# Design review: a minibinder for a Methanobacterium PAS domain-containing protein

Target sequence, possibly a single domain of the protein: MVEISLDAILLTTPDGLILTANTKASEIFGYSEEEFVKLGRSGIVDNKDPKLPIILEEIRLKGEVKSELTFIRKNGEKLRAVISSRIFKDEKGNEMIIRIIRDMSDRLLAEENLKESEDH

Starting minibinder, 67 residues: MPPLRVFVFKLGDYRARAYVDPNSGVVKIEFEEDSVELPLPEDFEDFDDDTLIEIAKLVAKELLKRR

The predicted pose of the binder on its target:
């Protein structure tokens, strides 16, 4: 069975440590799990994206968020994606955040090509 | 009322279960003697089974590391 709908998934702490990541995340971003752990959230996001502070505040206030955000792949390319995040606690009360990331690159590229075609 | 969804998976030598409540969006993950309840984001109905299983696997993997 072709696995065509699996999303990139990260498990993080609230302060941005990446604890683990699934295989799809590695495929999309180009990082190994160990690289994700060393980089943390700040190493894979475009830190100048104006959505980032909004996303962080929403998680702090409501415990969850769904938003678009720009990420940076290992090769330096920008990746626009939808992120869905939810905070929860483990059995010892430690907070963690599950983050589901849906790549929008092909759709956005197709929209850009159509827009350029109509202008010319 | 849709029934709970149950997924059983292995993580190395260990076995884990995930129970997904389709009404509340809560996933209960049982791993050996431990369990954790994970409320999914509000858009959880958009997640397919493969995504739910992967979420459960990642959480169980982290619980294993912390033992």

The site on this PAS domain-containing protein is built mostly from β-strands. The target offers a hydrophobic patch that includes Ile9, Leu11, Leu19, Phe88, Ile98 and Ile100, bordered by charged residues such as Glu64, Lys66, Arg86, Asp90 and Arg102. The starting binder meets this surface with its fourth strand, the loop that follows, and its helix.

All structures and binding outcomes here come from computation, not experiment. Each round mutates the parent sequence, meaning the best design so far, and is judged against it.

## Round 1: V59L+L63A

Predicted affinity decreases with V59L+L63A, a pair of mutations in the binder's helix. Val59 rests against the target's Phe88, and the larger leucine reaches target Leu11 as well. Binder Leu63 only grazes target Asp90, and alanine there has no lasting contact.

Farther away, the binder's Pro41 loses touch with target Ser84, Ser85 and Ile100. Extra bulk under the helix may disturb how the loop sits, but the effects of the two mutations cannot be separated. The starting design remains the parent sequence.

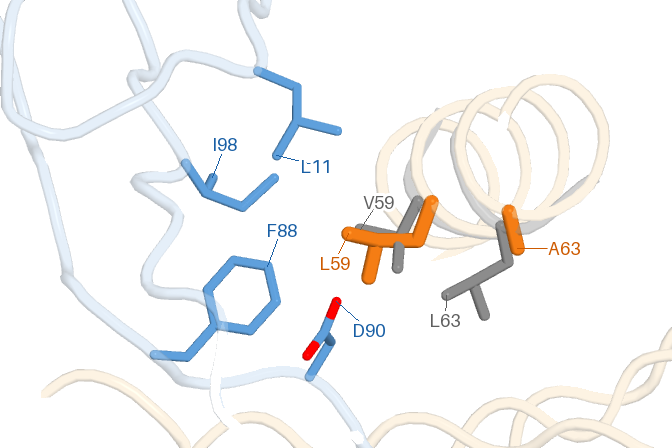
V59L+L63A near target Leu11, Phe88, Asp90 and Ile98, with old side chains in gray, new ones in orange and target residues in blue. Here and below, any dashes link polar atoms that lie close in one sampled model; the text counts only contacts that most of the models share.

## Round 2: E62D

E62D leaves predicted affinity about the same. In the binder's helix, Glu62 lies against the target's Leu11 and Leu19, while the shorter aspartate reaches only Leu11. Binder Val59 also parts from target Phe88, and binder Lys61 loses its hydrogen bond to target Thr20. Either acid places a charge beside hydrophobic side chains, which may be why neither has the advantage. The mutation is not kept.

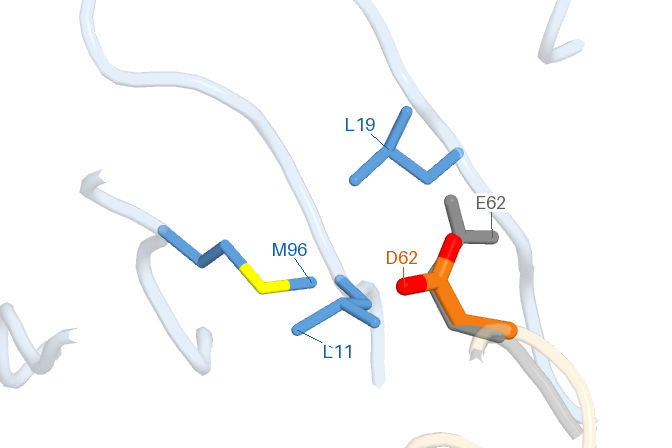
E62D beside the target's Leu11, Leu19 and Met96.

## Round 3: A60L

With the helix mutation A60L, predicted affinity is essentially unchanged. Neither alanine nor leucine makes a persistent contact with the target, so the added hydrophobic surface apparently has nothing to cover. A new contact between binder Val36 and target Glu91 brings no evident benefit, and Ala60 stays.

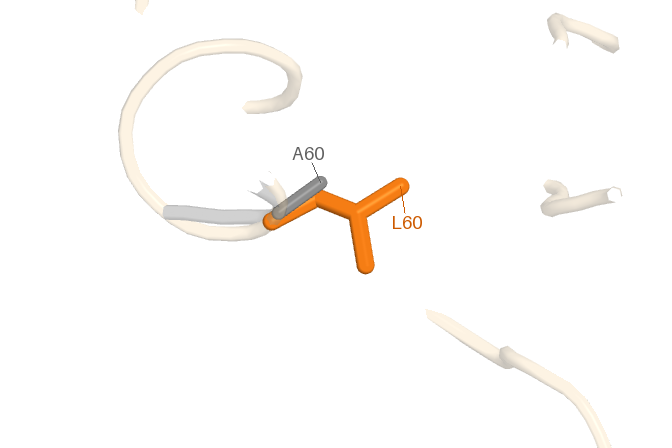
A60L, with no target residue near enough to be drawn.

## Round 4: P39D

Predicted affinity increases when P39D is made in the binder's fourth strand. Pro39 sits against the target's Arg86 and Phe88. Aspartate gives up Phe88 but stays against Arg86 and forms a salt bridge with it.

Charge pairing is the likeliest explanation, since proline offers nothing to complement the arginine's positive charge. Replacing proline also restores a backbone NH and may let the strand adopt a more regular shape. P39D enters the parent sequence.

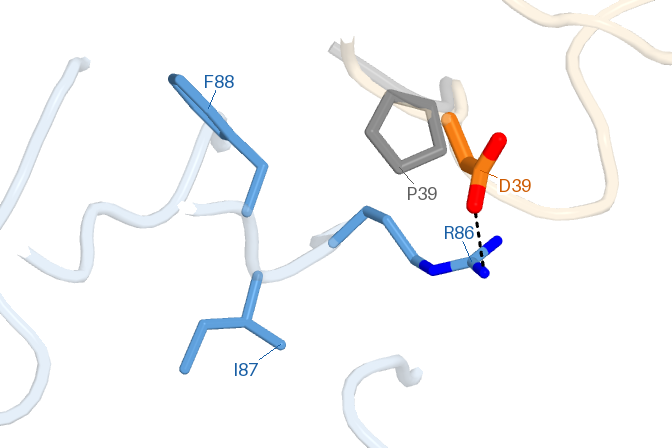
P39D alongside target Arg86, Ile87 and Phe88.

## Round 5: V59Q

V59Q brings a large decrease in predicted affinity. In the parent sequence, Val59 touches the target's Phe88. With glutamine, the binder cannot be placed reliably on the target, so there are no new contacts to interpret. A plausible inference is that a longer, polar side chain is poorly suited to this hydrophobic spot, where its amide would struggle to find hydrogen-bond partners. Val59 is retained.

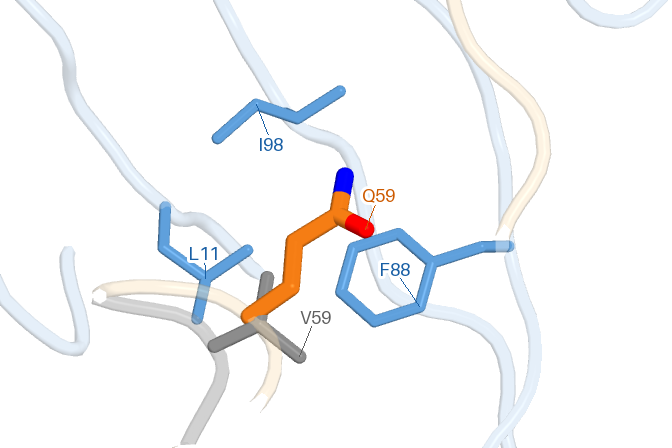
V59Q with the target's Leu11, Phe88 and Ile98.

## Round 6: V36A+T51D

For V36A+T51D, predicted affinity decreases. On the binder's strand, Val36 leans on target Phe88, whereas alanine touches target Asp90 instead. In the helix, Thr51 only brushes the target's Leu6, Asp7 and Ile9, and aspartate brings a negative charge right up to Asp7.

Binder Asp46 gains a salt bridge to target Lys66, but the loop loses contacts at Pro41 and the backbone hydrogen bond from Glu42 to target Glu64. Uncovering the aromatic ring and bringing like charges together could each be costly, and this round does not distinguish them. Both mutations are dropped.

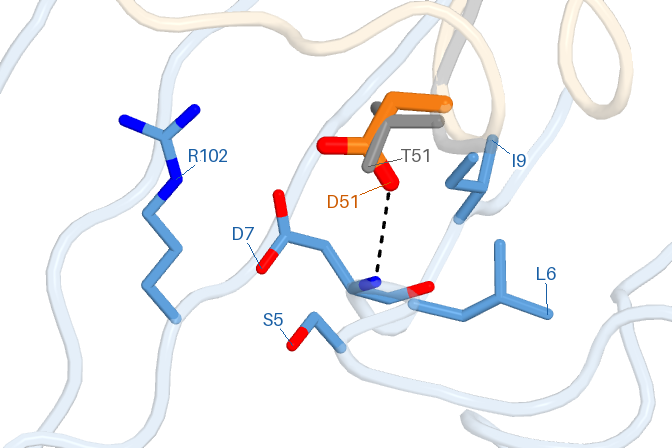
T51D among target Ser5, Leu6, Asp7, Ile9 and Arg102.

## Round 7: D50A

D50A makes no appreciable difference to predicted affinity. Asp50, in the binder's helix, contacts the target's Leu6, which alanine scarcely reaches. An acid resting against a leucine probably contributes little, so there is little to lose by trimming it. The parent sequence keeps Asp50.

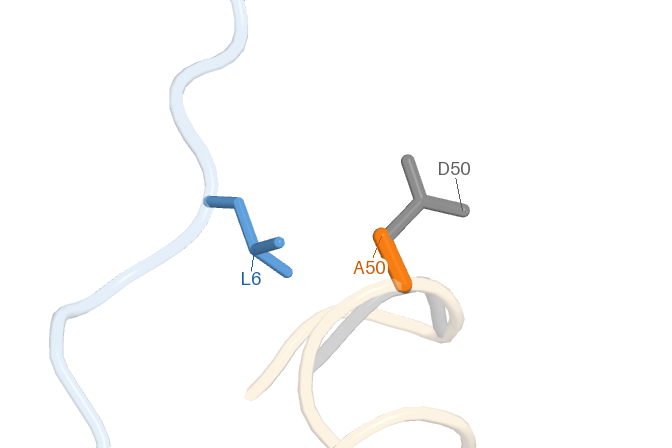
D50A next to the target's Leu6.

## Round 8: D39E

Predicted affinity holds steady with D39E. Glutamate preserves both the close contact and the salt bridge that binder Asp39 makes with target Arg86, although the hydrogen bond from binder Lys61 to target Thr20 disappears. The long, flexible arginine seems able to meet either acid, so exact length appears unimportant here. Asp39 remains in place.

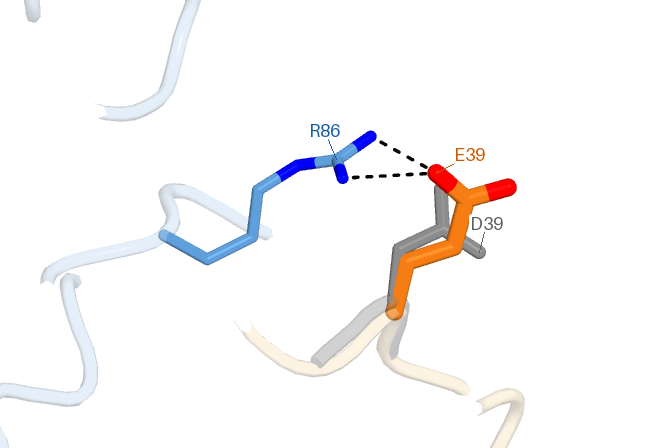
D39E with target Arg86.

## Round 9: L58V

The helix mutation L58V increases predicted affinity. Binder Leu58 lies against the target's Ile9, Thr20, Ala21 and Asn22. Valine keeps Ile9, Thr20 and Asn22 and exchanges Ala21 for Leu11.

Along the helix, new hydrogen bonds join binder Thr51 to target Asp7 and binder Glu54 to target Asn22, while binder Lys61 now touches target Thr20 without hydrogen bonding to it. The shorter, branched side chain may let the helix settle more snugly onto the target's strands. L58V is carried forward with P39D.

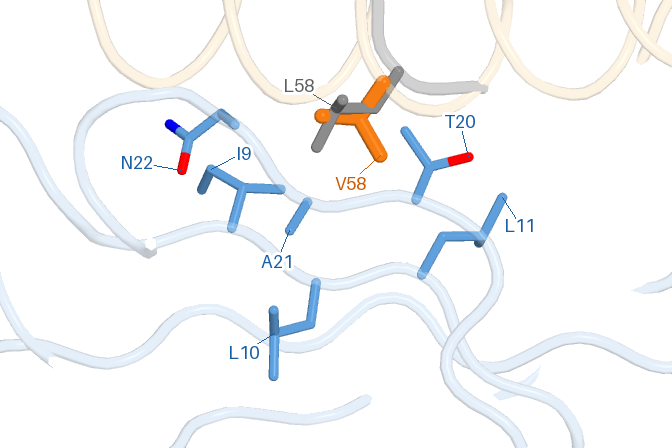
L58V amid target Ile9, Leu10, Leu11, Thr20, Ala21 and Asn22.

## Round 10: D43V

After D43V in the binder's loop, predicted affinity decreases. Asp43 forms salt bridges with the target's Lys66 and Arg102 and a hydrogen bond with its Ser84. Valine touches target Glu64 and Lys66, but its side chain can make none of those polar interactions.

Nearby contacts rearrange too: a backbone hydrogen bond to target Arg86 passes from binder Leu40 to Asp39, and binder Phe47 replaces Pro41 against Ser84. The result suggests that this polar part of the site is poorly served by a purely hydrocarbon side chain. The parent sequence is unchanged.

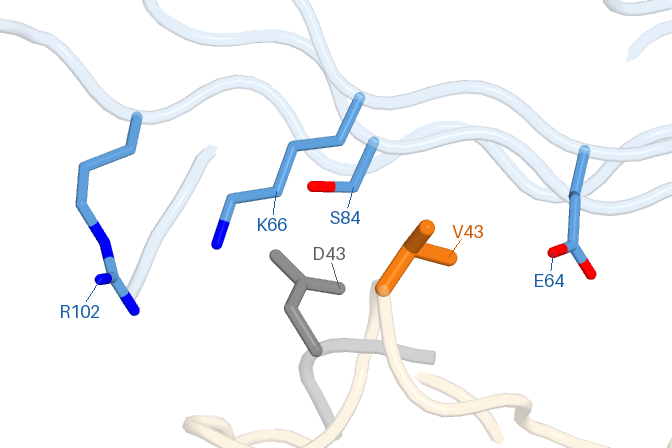
D43V near the target's Glu64, Lys66, Ser84 and Arg102.

## Round 11: D46E+F47L

The loop pair D46E+F47L decreases predicted affinity. The direct contacts do not explain why: binder residue 46 keeps its salt bridge with target Lys66, and leucine at 47 meets target Ile100 as phenylalanine does. Elsewhere, the hydrogen bond between binder Thr51 and target Asp7 is lost. The longer acid or the missing ring might alter how the loop supports the helix, but neither is tested alone. The pair is set aside.

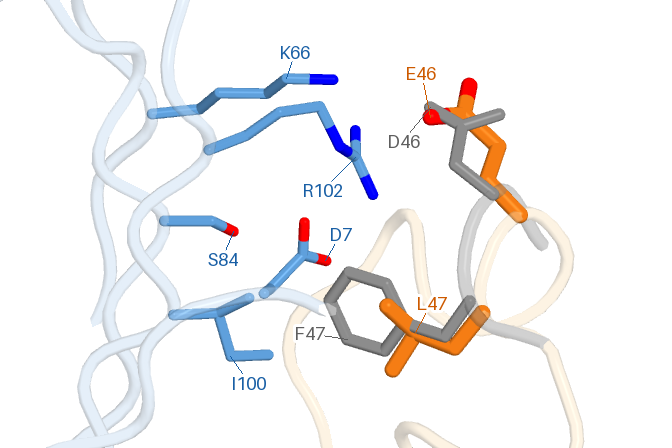
D46E+F47L with target Asp7, Lys66, Ser84, Ile100 and Arg102.

## Round 12: E54W

Predicted affinity decreases sharply with E54W. In the parent sequence, Glu54 on the helix hydrogen bonds to the target's Asn22. Tryptophan bonds to target Glu3 instead and spreads across Ile9, Thr20, Ala21 and Asn22, and the binder shifts on the target.

In the new pose, binder Pro41 takes over from Leu38 against target Ile98, and binder Glu42 loses its backbone hydrogen bond to target Glu64. The indole is probably too bulky for the original arrangement, so its extensive local contacts come at the expense of the overall fit. The mutation is discarded.

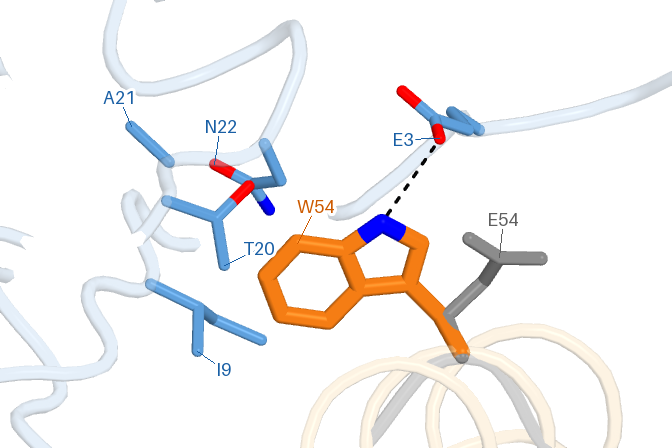
E54W with target Glu3, Ile9, Thr20, Ala21 and Asn22, the old binder superimposed on the new pose.

## Round 13: D43N+E62H

Together, D43N+E62H increase predicted affinity. In the binder's loop, Asn43 keeps the contact with target Lys66 and the hydrogen bond to target Ser84, but gives up the salt bridges to Lys66 and Arg102. In the helix, His62 loses glutamate's hydrogen bond to target Thr20, stays on Leu11 and Leu19, and extends to Met96. Binder Val58 gains a backbone hydrogen bond to Thr20, and binder Arg66 pairs with target Glu91 while approaching the like-charged Lys92.

A largely neutral ring plausibly suits the hydrophobic patch better than an acid, though neither mutation can be credited alone. Set beside D43V, the result also hints that hydrogen bonding matters more than charge at position 43. Both mutations join the parent sequence.

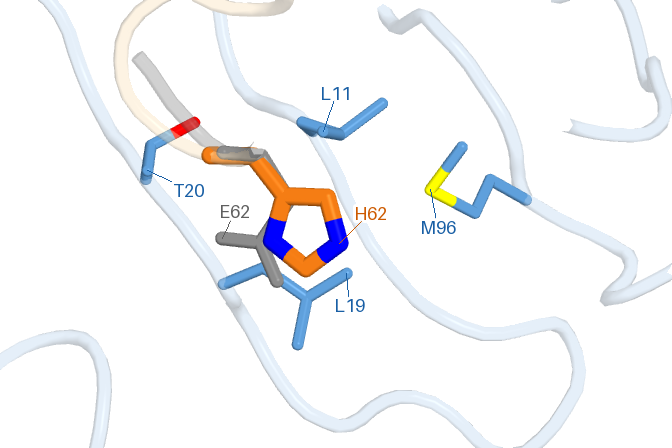
E62H beside target Leu11, Leu19, Thr20 and Met96.

## Round 14: E42S+E54D

With E42S+E54D, predicted affinity increases. Binder Glu42 makes a backbone hydrogen bond to target Glu64 but also holds its own negative charge close to that acid. Serine preserves the backbone bond, removes the repulsion and adds a hydrogen bond to Glu64.

In the helix, Asp54 maintains the hydrogen bond to target Asn22 and lies against Ser5 and Asn22, where glutamate touches Leu6. Binder Asp46 also gains a backbone hydrogen bond to target Arg102, and binder Thr51 settles against target Asp7. Relief of repulsion and a closer fit of the helix are both reasonable explanations, with their shares unknown. The pair is carried forward.

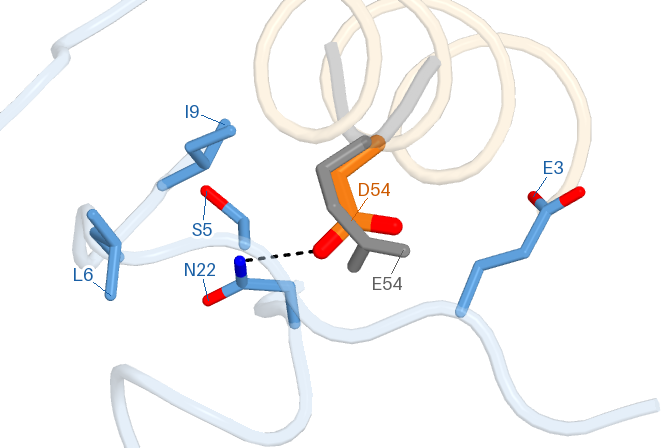
E54D among the target's Glu3, Ser5, Leu6, Ile9 and Asn22.

## Round 15: D50A

Made in the current parent sequence, D50A again leaves predicted affinity about level. Binder Asp50 now contacts the target's Ile4 and Ser5, and alanine retains only Ser5. The same outcome in two backgrounds suggests that this side chain adds little, despite being at the interface. Asp50 stays.

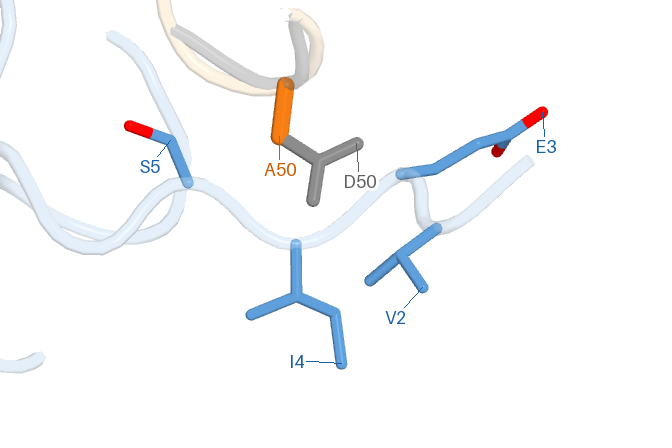
D50A near target Val2, Glu3, Ile4 and Ser5.

## Round 16: S35A

Predicted affinity hardly moves with S35A, in the binder's fourth strand. Serine and alanine both make only glancing contact with the target's Glu91, and the neighboring binder residue Asp34 comes to rest against that glutamate. The hydroxyl appears dispensable, but removing it offers no advantage, and the mutation is not adopted.

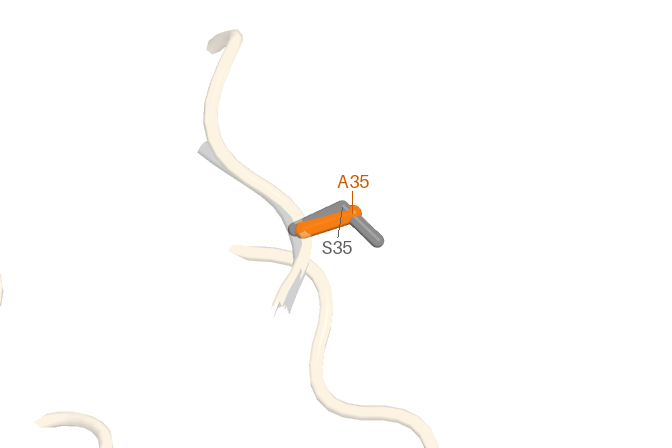
S35A, with no target residue within drawing distance.

## Round 17: F47I+D54E

A large decrease in predicted affinity follows F47I+D54E. Binder Phe47 rests on target Ile100, which isoleucine only skims. Glu54 keeps the hydrogen bond to target Asn22 but lies against Leu6 in place of Ser5 and Asn22. Elsewhere, binder Leu38 leaves target Ile98, and binder Asn43 loses its hold on target Lys66 and Ser84.

Earlier parent sequences accommodate Glu54, and both pairs that replace Phe47 fare worse, so loss of the aromatic ring is a reasonable suspect. No variant isolates it, however, and the longer acid may contribute. Neither mutation is kept.

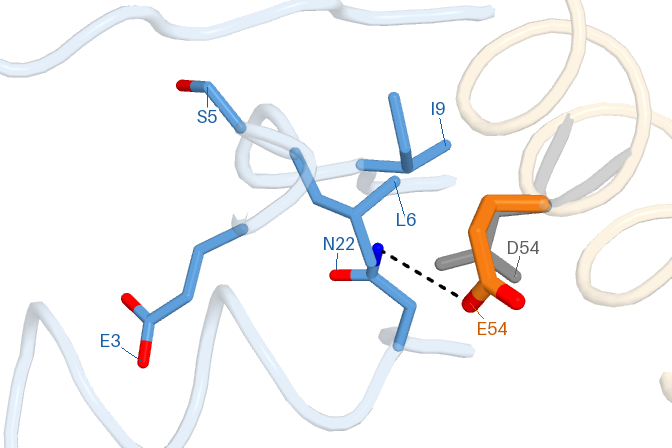
D54E with target Glu3, Ser5, Leu6, Ile9 and Asn22.

## The resulting design

The best design overall is the parent sequence from round 14, which carries P39D+E42S+D43N+E54D+L58V+E62H. Its predicted affinity is far higher than that of the starting binder, and its interface is modelled with confidence.

Final sequence: MPPLRVFVFKLGDYRARAYVDPNSGVVKIEFEEDSVELDLPSNFEDFDDDTLIDIAKVVAKHLLKRR

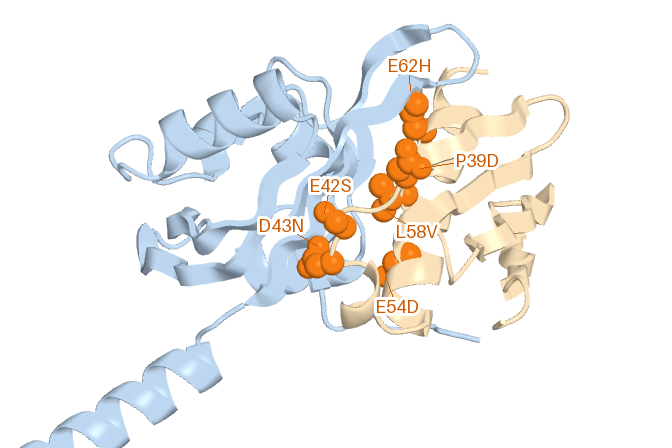
The whole final complex, with the target in pale blue, the binder in pale orange and side chains that differ from the start as orange spheres.

## What this target wants from a binder

The predictions favor close coverage of the hydrophobic patch by moderately sized side chains. On the binder's strand, Val36 and Leu38 cover target Phe88, and in the loop, Pro41 and Phe47 cover target Ile100. From the helix, Ile55 meets target Ile9, Ile98 and Ile100, while His62 meets Leu11, Leu19 and Met96. Valine is preferred to leucine at binder position 58. It is also the safest choice at 59, although Val59 is not among the final design's steady contacts.

Around the patch, the models favor complementary polar groups. Binder position 39 takes either acid opposite target Arg86, Asp46 pairs with target Lys66, and Lys61 and Arg66 pair with target Glu33 and Asp90, respectively. Short hydrogen-bonding side chains suit binder positions 42, 43 and 54, facing target Glu64, Ser84 and Asn22, though the support for Ser42, Asn43 and Asp54, like that for His62, comes from paired mutations. Binder positions 35, 50 and 60 are indifferent to the substitutions tried.

The predictions argue most directly against glutamine at binder position 59, tryptophan at 54 and valine at 43. With less certainty, they also discourage trimming binder Val36, replacing the ring of binder Phe47, and placing acids next to the target's Asp7 or Glu64.